Minibinder design against a halobacterial Tat signal domain protein

This site mixes aromatic and aliphatic side chains with charged groups, amides and loop backbone. The chemical problem is to cover such a surface while compensating the polar groups that lose contact with water. The target is a Tat (twin-arginine translocation) pathway signal sequence domain-containing protein from Halobacteria.

Target sequence: MSLPTRRRFLQAGFLTASVGSSGCLGLFESYPQTGLLLVNWGGEQPRTVVVRVTDTDDETLYHDTLTVPADGRLERENIVDTGPINVSAYVEGNPEFPFDRFFDFAGCRAARPVITVRNGVVTRIGKQDTCRPDEEPHD

Starting binder, 90 residues: DKELIKKLTKVFKKYEEENDLDDPEANKKAYKDLEKEVKEIAEAYGYSDVKLKVMPNDNGEWILVIKMYKKNDDGDLEEHIILINKNGLQ

Modelled complex:
């Protein structure tokens, strides 16, 4: 299958409470000024993408309608600076096919979700981030 | 997973061959039948909340877009979107 299960979406639309006792350490960590990257992969026409970023109470932190050039990219800086967040996106004309992904960029120096459009549909919401090197949590 | 794609592709290929996809209103019943069959196939593989749309891809080729959900091994609900043309997975 060329579209594998998107494991990064395990928490999309759901706030899975960590049952790990050490999960409380990051509650007040700083968040980066989070950017956004949209990629129109192999597209022969521009695509207009509606992006909505919400907090854990489903309140809108960022909402924009962005046109990504054919086979091109579009960057935004500093769309949010708090978290955790849910990123929801769909291509205009196909609102019944949104894609959602949850992110918690606590402690990262830089981060941005990456929204990939293919064939007029959002097919992936990934990320690019620079976070602290792994410090082993105490399991 | 391969068998799921094979079954969905066969269903969509038949739908594309038998209908004029340029006029969705003219093929409303056939689309409802497609919807039912896709849902039944997907549900047999453990998927739920199946939504679909037939639309042209970037090359003007007709594709079936399917959004559906399945619980993973940890019990978390995963969103799956797949795109299929008459020859298989896009």

All structures and changes in binding here come from computation, not measurement. Each trial mutates the parent, meaning the best binder so far, and is compared with it. The starting binder has no reliable placement on the target.

Trial 1. Binder Asn57 to Leu and Ile81 to Ala alter the first and third strands, where no contacts can yet be assigned. The predicted outcome is a loss of affinity, and the pair is dropped. The variant also lacks a reliable placement, so contacts cannot explain the loss.

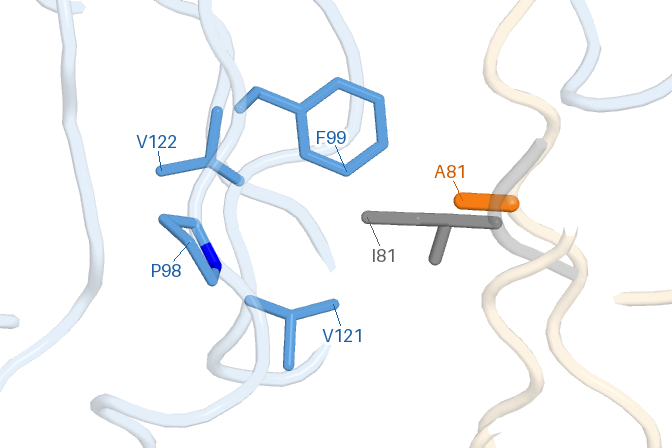
Binder Ile81 to Ala, with the old side chain gray, the new one orange, and target Pro98, Phe99, Val121 and Val122 blue. These views use one predicted model apiece and draw its polar contacts as dashes; the text counts only contacts that most of the models share.

Trial 2. Binder Ile63 to Met and His80 to Tyr alter the second and third strands of the same unplaced parent. For binding, the pair is predicted to be beneficial, and it is kept. Met63 rests against target Asn119, while Tyr80 makes no consistent contact. Methionine looks the likelier contributor, but this trial does not separate the two.

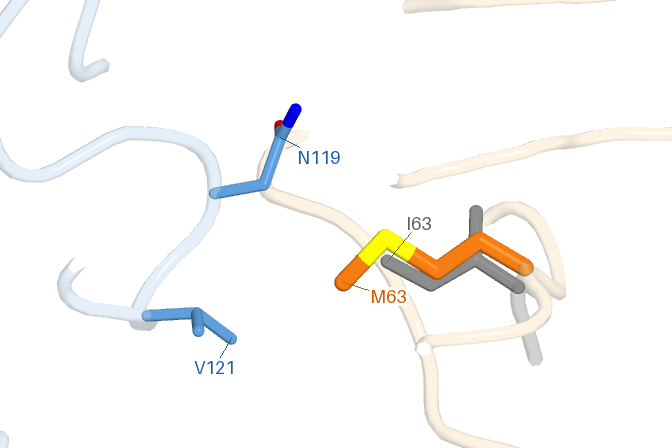
Binder Ile63 to Met, with target Asn119 and Val121.

Trial 3. Binder Gln90 to Arg changes the last residue, which grazes target Arg118 and Asn119. It appears to compromise predicted binding severely and is dropped. The binder loses its defined position, perhaps through repulsion from target Arg118.

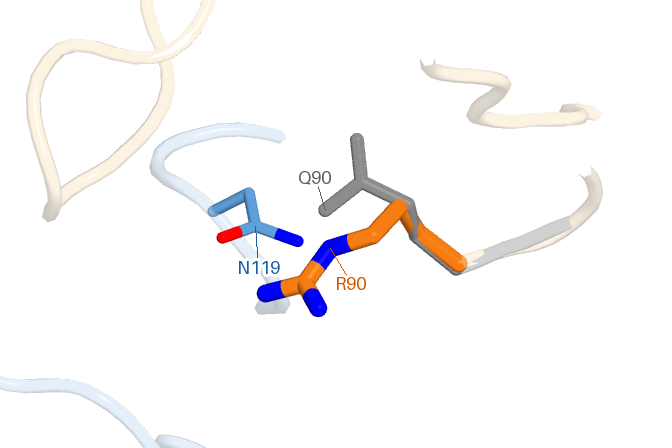
Binder Gln90 to Arg, laid onto the parent's pose, with target Asn119.

Trial 4. Binder Asn57 to Tyr replaces a first-strand amide lying against target Asn119. The predicted outcome is a large loss of affinity, so Asn57 stays. No reliable complex forms in the model, suggesting that the ring fits poorly in the small amide's place.

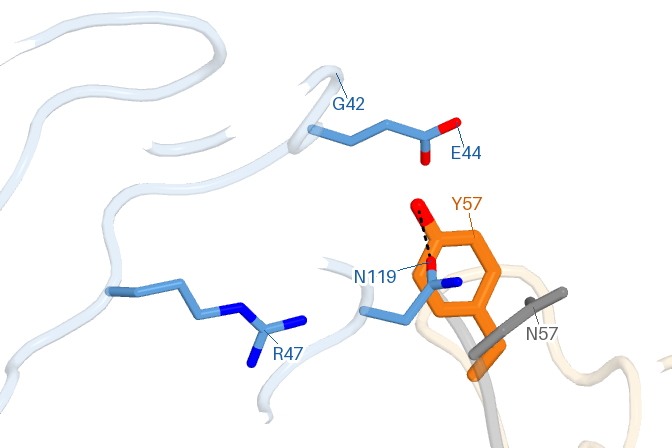
Binder Asn57 to Tyr, with target Gly42, Glu44, Arg47 and Asn119.

Trial 5. Binder Leu52 to Pro changes a first-strand residue that brushes target Phe97. For binding, it is predicted to be very harmful, and the parent stands. The placement becomes uncertain, plausibly because proline lacks a backbone NH and disrupts the strand.

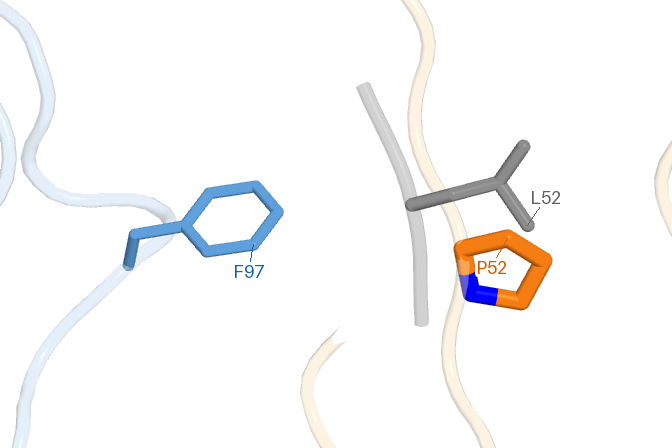
Binder Leu52 to Pro, with target Phe97.

Trial 6. Binder Lys67 to Pro comes with Glu79 to Val. Lys67, on the second strand, lies against target Phe97 and hydrogen-bonds to the backbone of target Pro98. Glu79, on the third, meets target Phe99 and hydrogen-bonds to the backbone of target Asp100, close to that residue's negative charge. The pair appears to weaken predicted binding greatly and is discarded. No dependable pose remains. Strand disruption by proline is a likely cause, though valine's share is unknown.

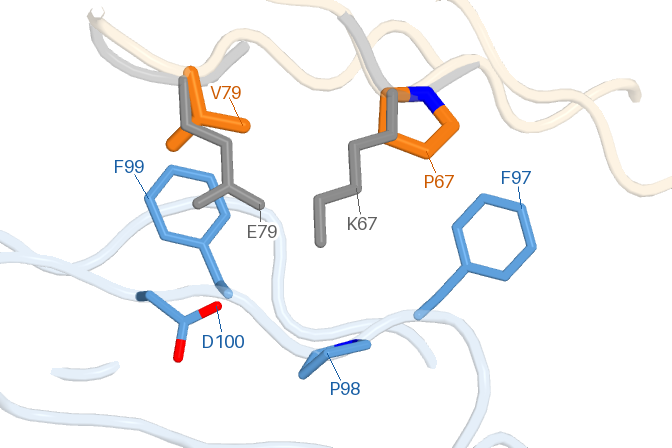
Binder Lys67 to Pro and Glu79 to Val, laid onto the parent's pose, with target Phe97, Pro98, Phe99 and Asp100.

Trial 7. Binder Lys67 to Phe and Glu79 to Leu replace the same two residues, which face target Phe97 through Asp100. The predicted outcome is a gain of affinity, and both carry forward. Phe67 meets target Phe97 and Leu79 meets target Phe99. Nonpolar packing and relief of the repulsion from target Asp100 probably outweigh the lost hydrogen bonds.

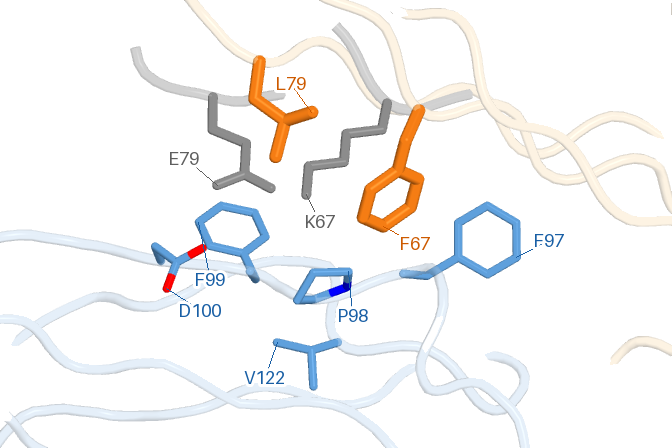
Binder Lys67 to Phe and Glu79 to Leu, with target Phe97, Pro98, Phe99, Asp100 and Val122.

Trial 8. Binder Lys51 to Glu comes with Asp58 to Gln. Lys51, on the first strand, skims target Glu96 and Phe97. Asp58, in a loop, touches target Gly43, forms a salt bridge with target Arg47 and hydrogen-bonds with target Asn119. For binding, the pair is predicted to be very harmful, and it is dropped. The variant has no settled position. Glutamine cannot keep the salt bridge and Glu51 may repel target Glu96, so either could be responsible.

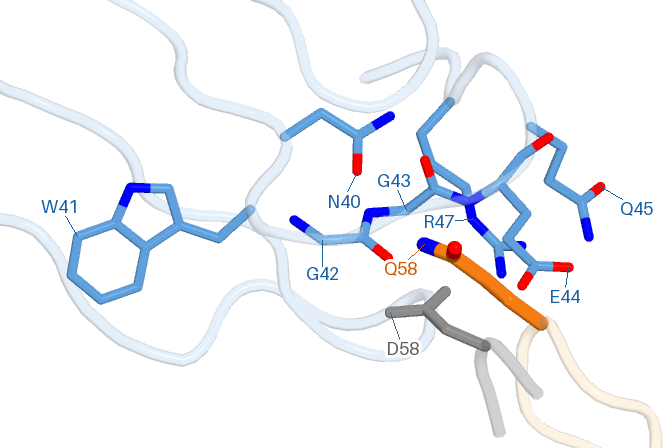
Binder Asp58 to Gln, laid onto the parent's pose, with target Asn40 through Gln45 and Arg47.

Trial 9. Binder Asn59 to Asp and Phe67 to Leu change a loop residue grazing target Glu44 and the ring against target Phe97. The pair appears to compromise predicted binding and is not kept. Asp59 puts a like charge beside target Glu44, while Leu67 still reaches target Phe97. Repulsion, the loss of aromatic packing or both may account for the result.

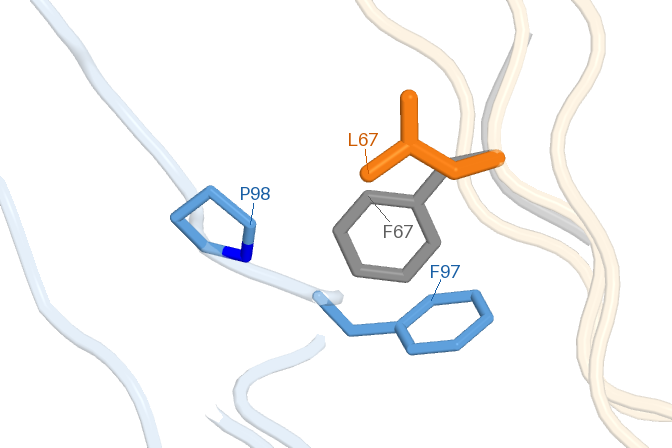
Binder Phe67 to Leu, with the parent laid onto the new pose, beside target Phe97 and Pro98.

Trial 10. Binder Lys51 to Ala and Gln90 to Ala shorten residues that lightly touch the target, the first at Glu96 and Phe97, the second at Asn119. The predicted outcome is a large loss of affinity, and the parent stands. The binder can no longer be placed reliably, which such faint contacts do not explain.

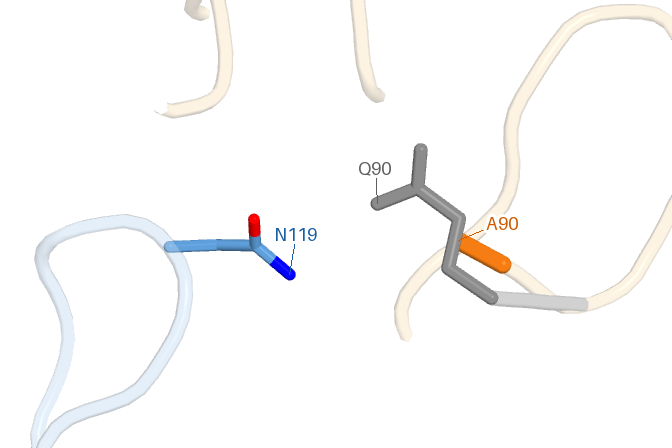
Binder Gln90 to Ala, laid onto the parent's pose, with target Asn119.

Trial 11. Binder Leu79 to Glu restores the starting residue at the contact with target Phe99. For binding, it is predicted to be very harmful, so Leu79 stays. The defined pose is lost, probably because an acid is poorly suited beside target Phe99 and Asp100. Glu79 does allow a pose in the earlier parent, where binder Lys67 may offset its charge.

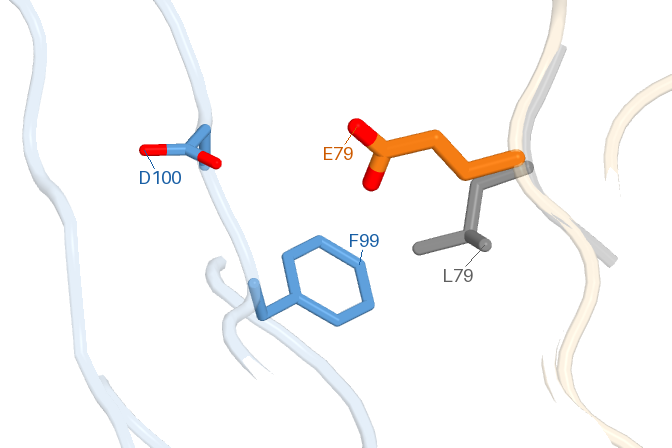
Binder Leu79 to Glu, laid onto the parent's pose, with target Phe99 and Asp100.

Trial 12. Binder Asn59 to Lys changes the loop residue that brushes target Glu44. It appears to boost predicted binding and joins the parent. Lys59 also just brushes that glutamate, without a salt bridge. Longer-range attraction is a reasonable inference, and it fits the loss in the trial containing Asp59.

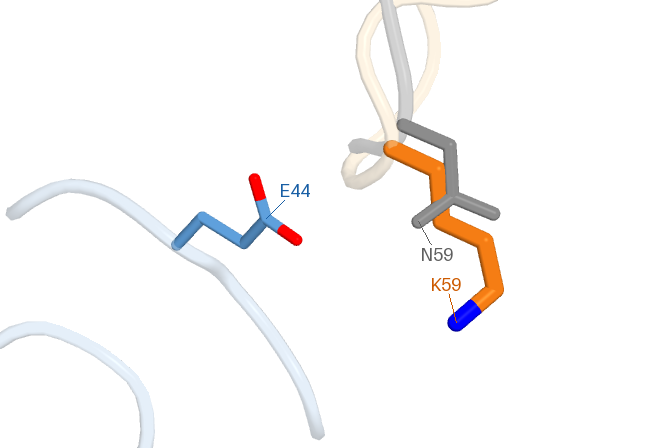
Binder Asn59 to Lys, with target Glu44.

Trial 13. Binder Lys51 to Leu comes with Gln90 to Met. The lysine skims target Glu96 and Phe97, and the glutamine skims target Arg118 and Asn119. The predicted outcome is a large loss of affinity, and neither is kept. Yet Leu51 packs against target Phe97, Met90 grazes target Asn119, and binder Asp58 and Val65 gain contacts with target Glu44 and Val121, respectively. These contacts leave the loss unexplained.

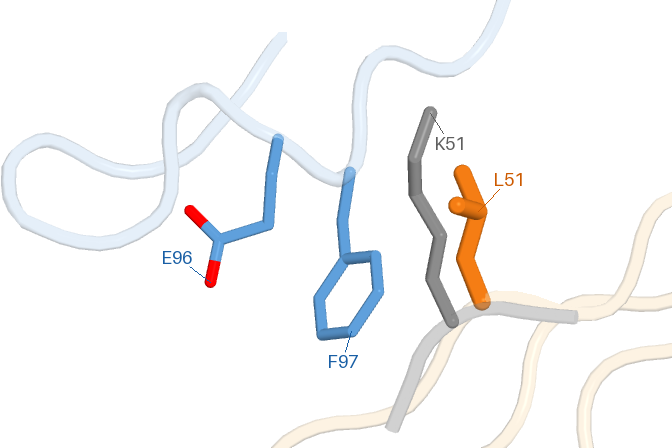
Binder Lys51 to Leu, with target Glu96 and Phe97.

Trial 14. Binder Val65 to Ala trims a second-strand residue lying against target Phe97. For binding, it is predicted to be beneficial, and it carries forward. Ala65 keeps that contact, while binder Met55 and Phe67 now reach target Val121. The smaller side chain seems to let its neighbours settle closer.

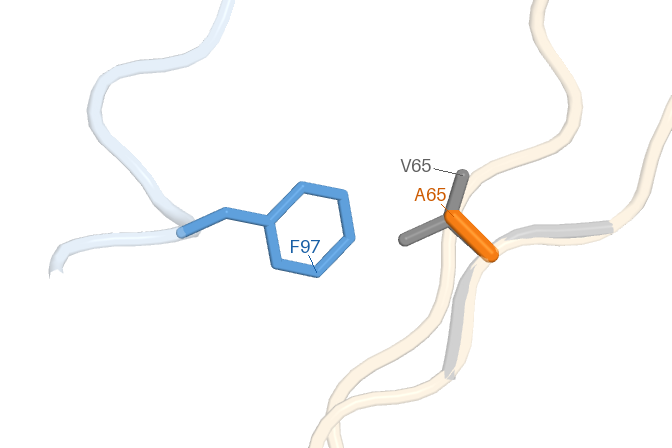
Binder Val65 to Ala, with the parent laid onto the new pose, beside target Phe97.

Trial 15. Binder Pro56 to Tyr changes a first-strand residue in slight contact with target Asn119. It appears to compromise predicted binding, so Pro56 stays. Tyrosine makes the same marginal contact, and the cost may instead lie in losing proline's backbone restraint.

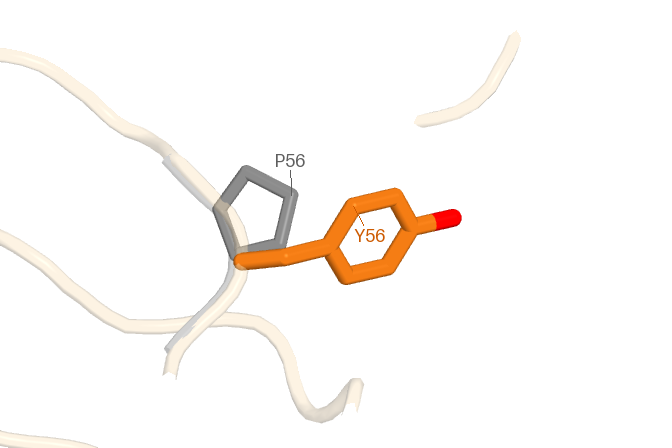
Binder Pro56 to Tyr, with no target residue near enough to draw.

Trial 16. Binder Asn87 to Lys changes a loop residue with no persistent target contact. The predicted outcome is essentially no change in affinity, and the parent stands. Lysine finds no steady partner either, which probably explains the indifference.

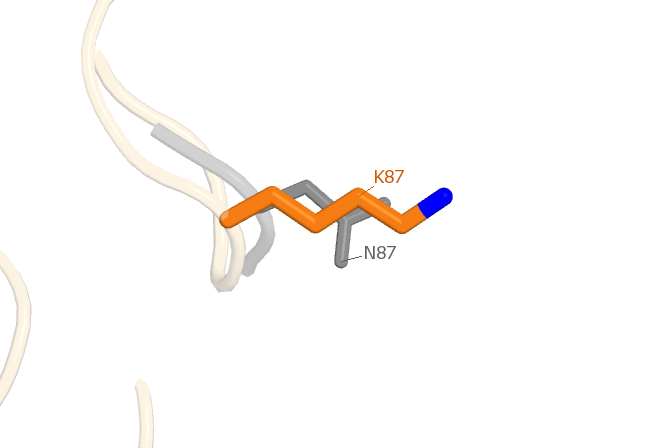
Binder Asn87 to Lys, with no target residue near enough to draw.

Trial 17. Binder Asp74 to Glu lengthens a loop acid that has no stable contact with the target. For binding, it is predicted to be inconsequential, and it is not adopted. Glutamate keeps the charge and likewise stays unengaged, so the interface presumably changes little.

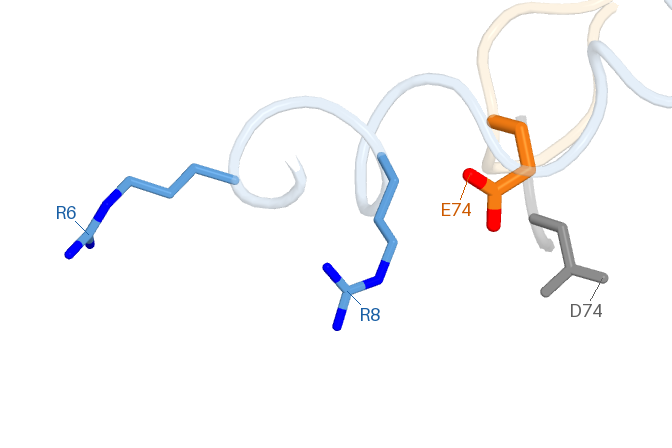
Binder Asp74 to Glu, with target Arg6 and Arg8.

Trial 18. Binder Met63 to Ile restores the starting residue where methionine rests against target Asn119. It appears to weaken predicted binding, so Met63 stays. Isoleucine only grazes that asparagine, suggesting that methionine's longer, flexible chain supplies useful reach.

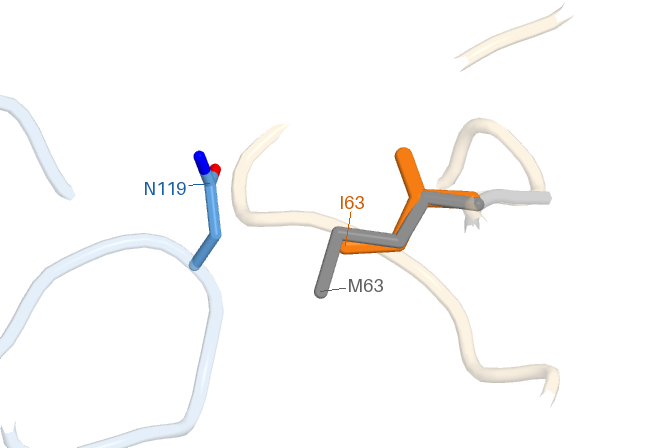
Binder Met63 to Ile, with target Asn119.

The best design comes from trial 14. It carries Ile63 to Met, His80 to Tyr, Lys67 to Phe, Glu79 to Leu, Asn59 to Lys and Val65 to Ala. Its predicted binding is far better than the starting binder's, and its interface is modelled with confidence.

Final sequence: DKELIKKLTKVFKKYEEENDLDDPEANKKAYKDLEKEVKEIAEAYGYSDVKLKVMPNDKGEWMLAIFMYKKNDDGDLELYIILINKNGLQ

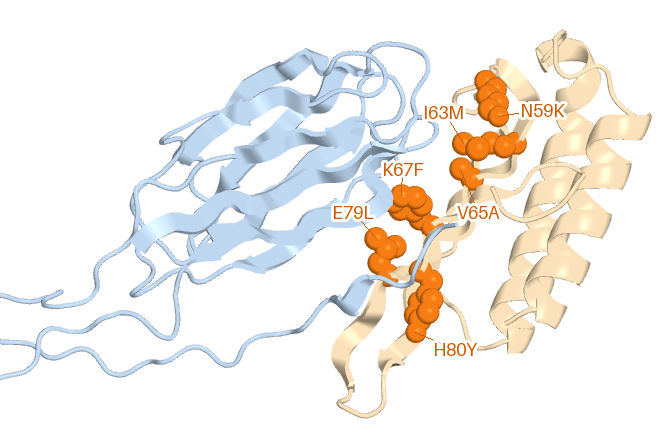
The final complex, with the target pale blue, the binder pale orange and side chains that differ from the start as orange spheres.

Against this target, the predictions favor a largely nonpolar sheet face. Binder Phe67 and a small Ala65 cover target Phe97, binder Leu79 and Ile81 cover target Phe99, and binder Met55, Phe67 and Leu83 meet target Val121. A long, flexible Met63 reaches target Asn119.

Around that face, they favor matched polar groups. Binder Lys53 forms a salt bridge with target Glu96 and hydrogen-bonds to target Gly93 and Asn94, although no trial tests it. A compact Asn57 lies against target Asn119, an acidic Asp58 engages target Arg47 and Asn119, and a positive Lys59 sits near target Glu44.

In the binder, the predictions argue against glutamate at 79, tyrosine at 56 or 57, arginine at 90 and new prolines in the strands. They also favor keeping Lys51 and Gln90 despite their faint contacts, though Lys51 is only ever changed alongside another residue.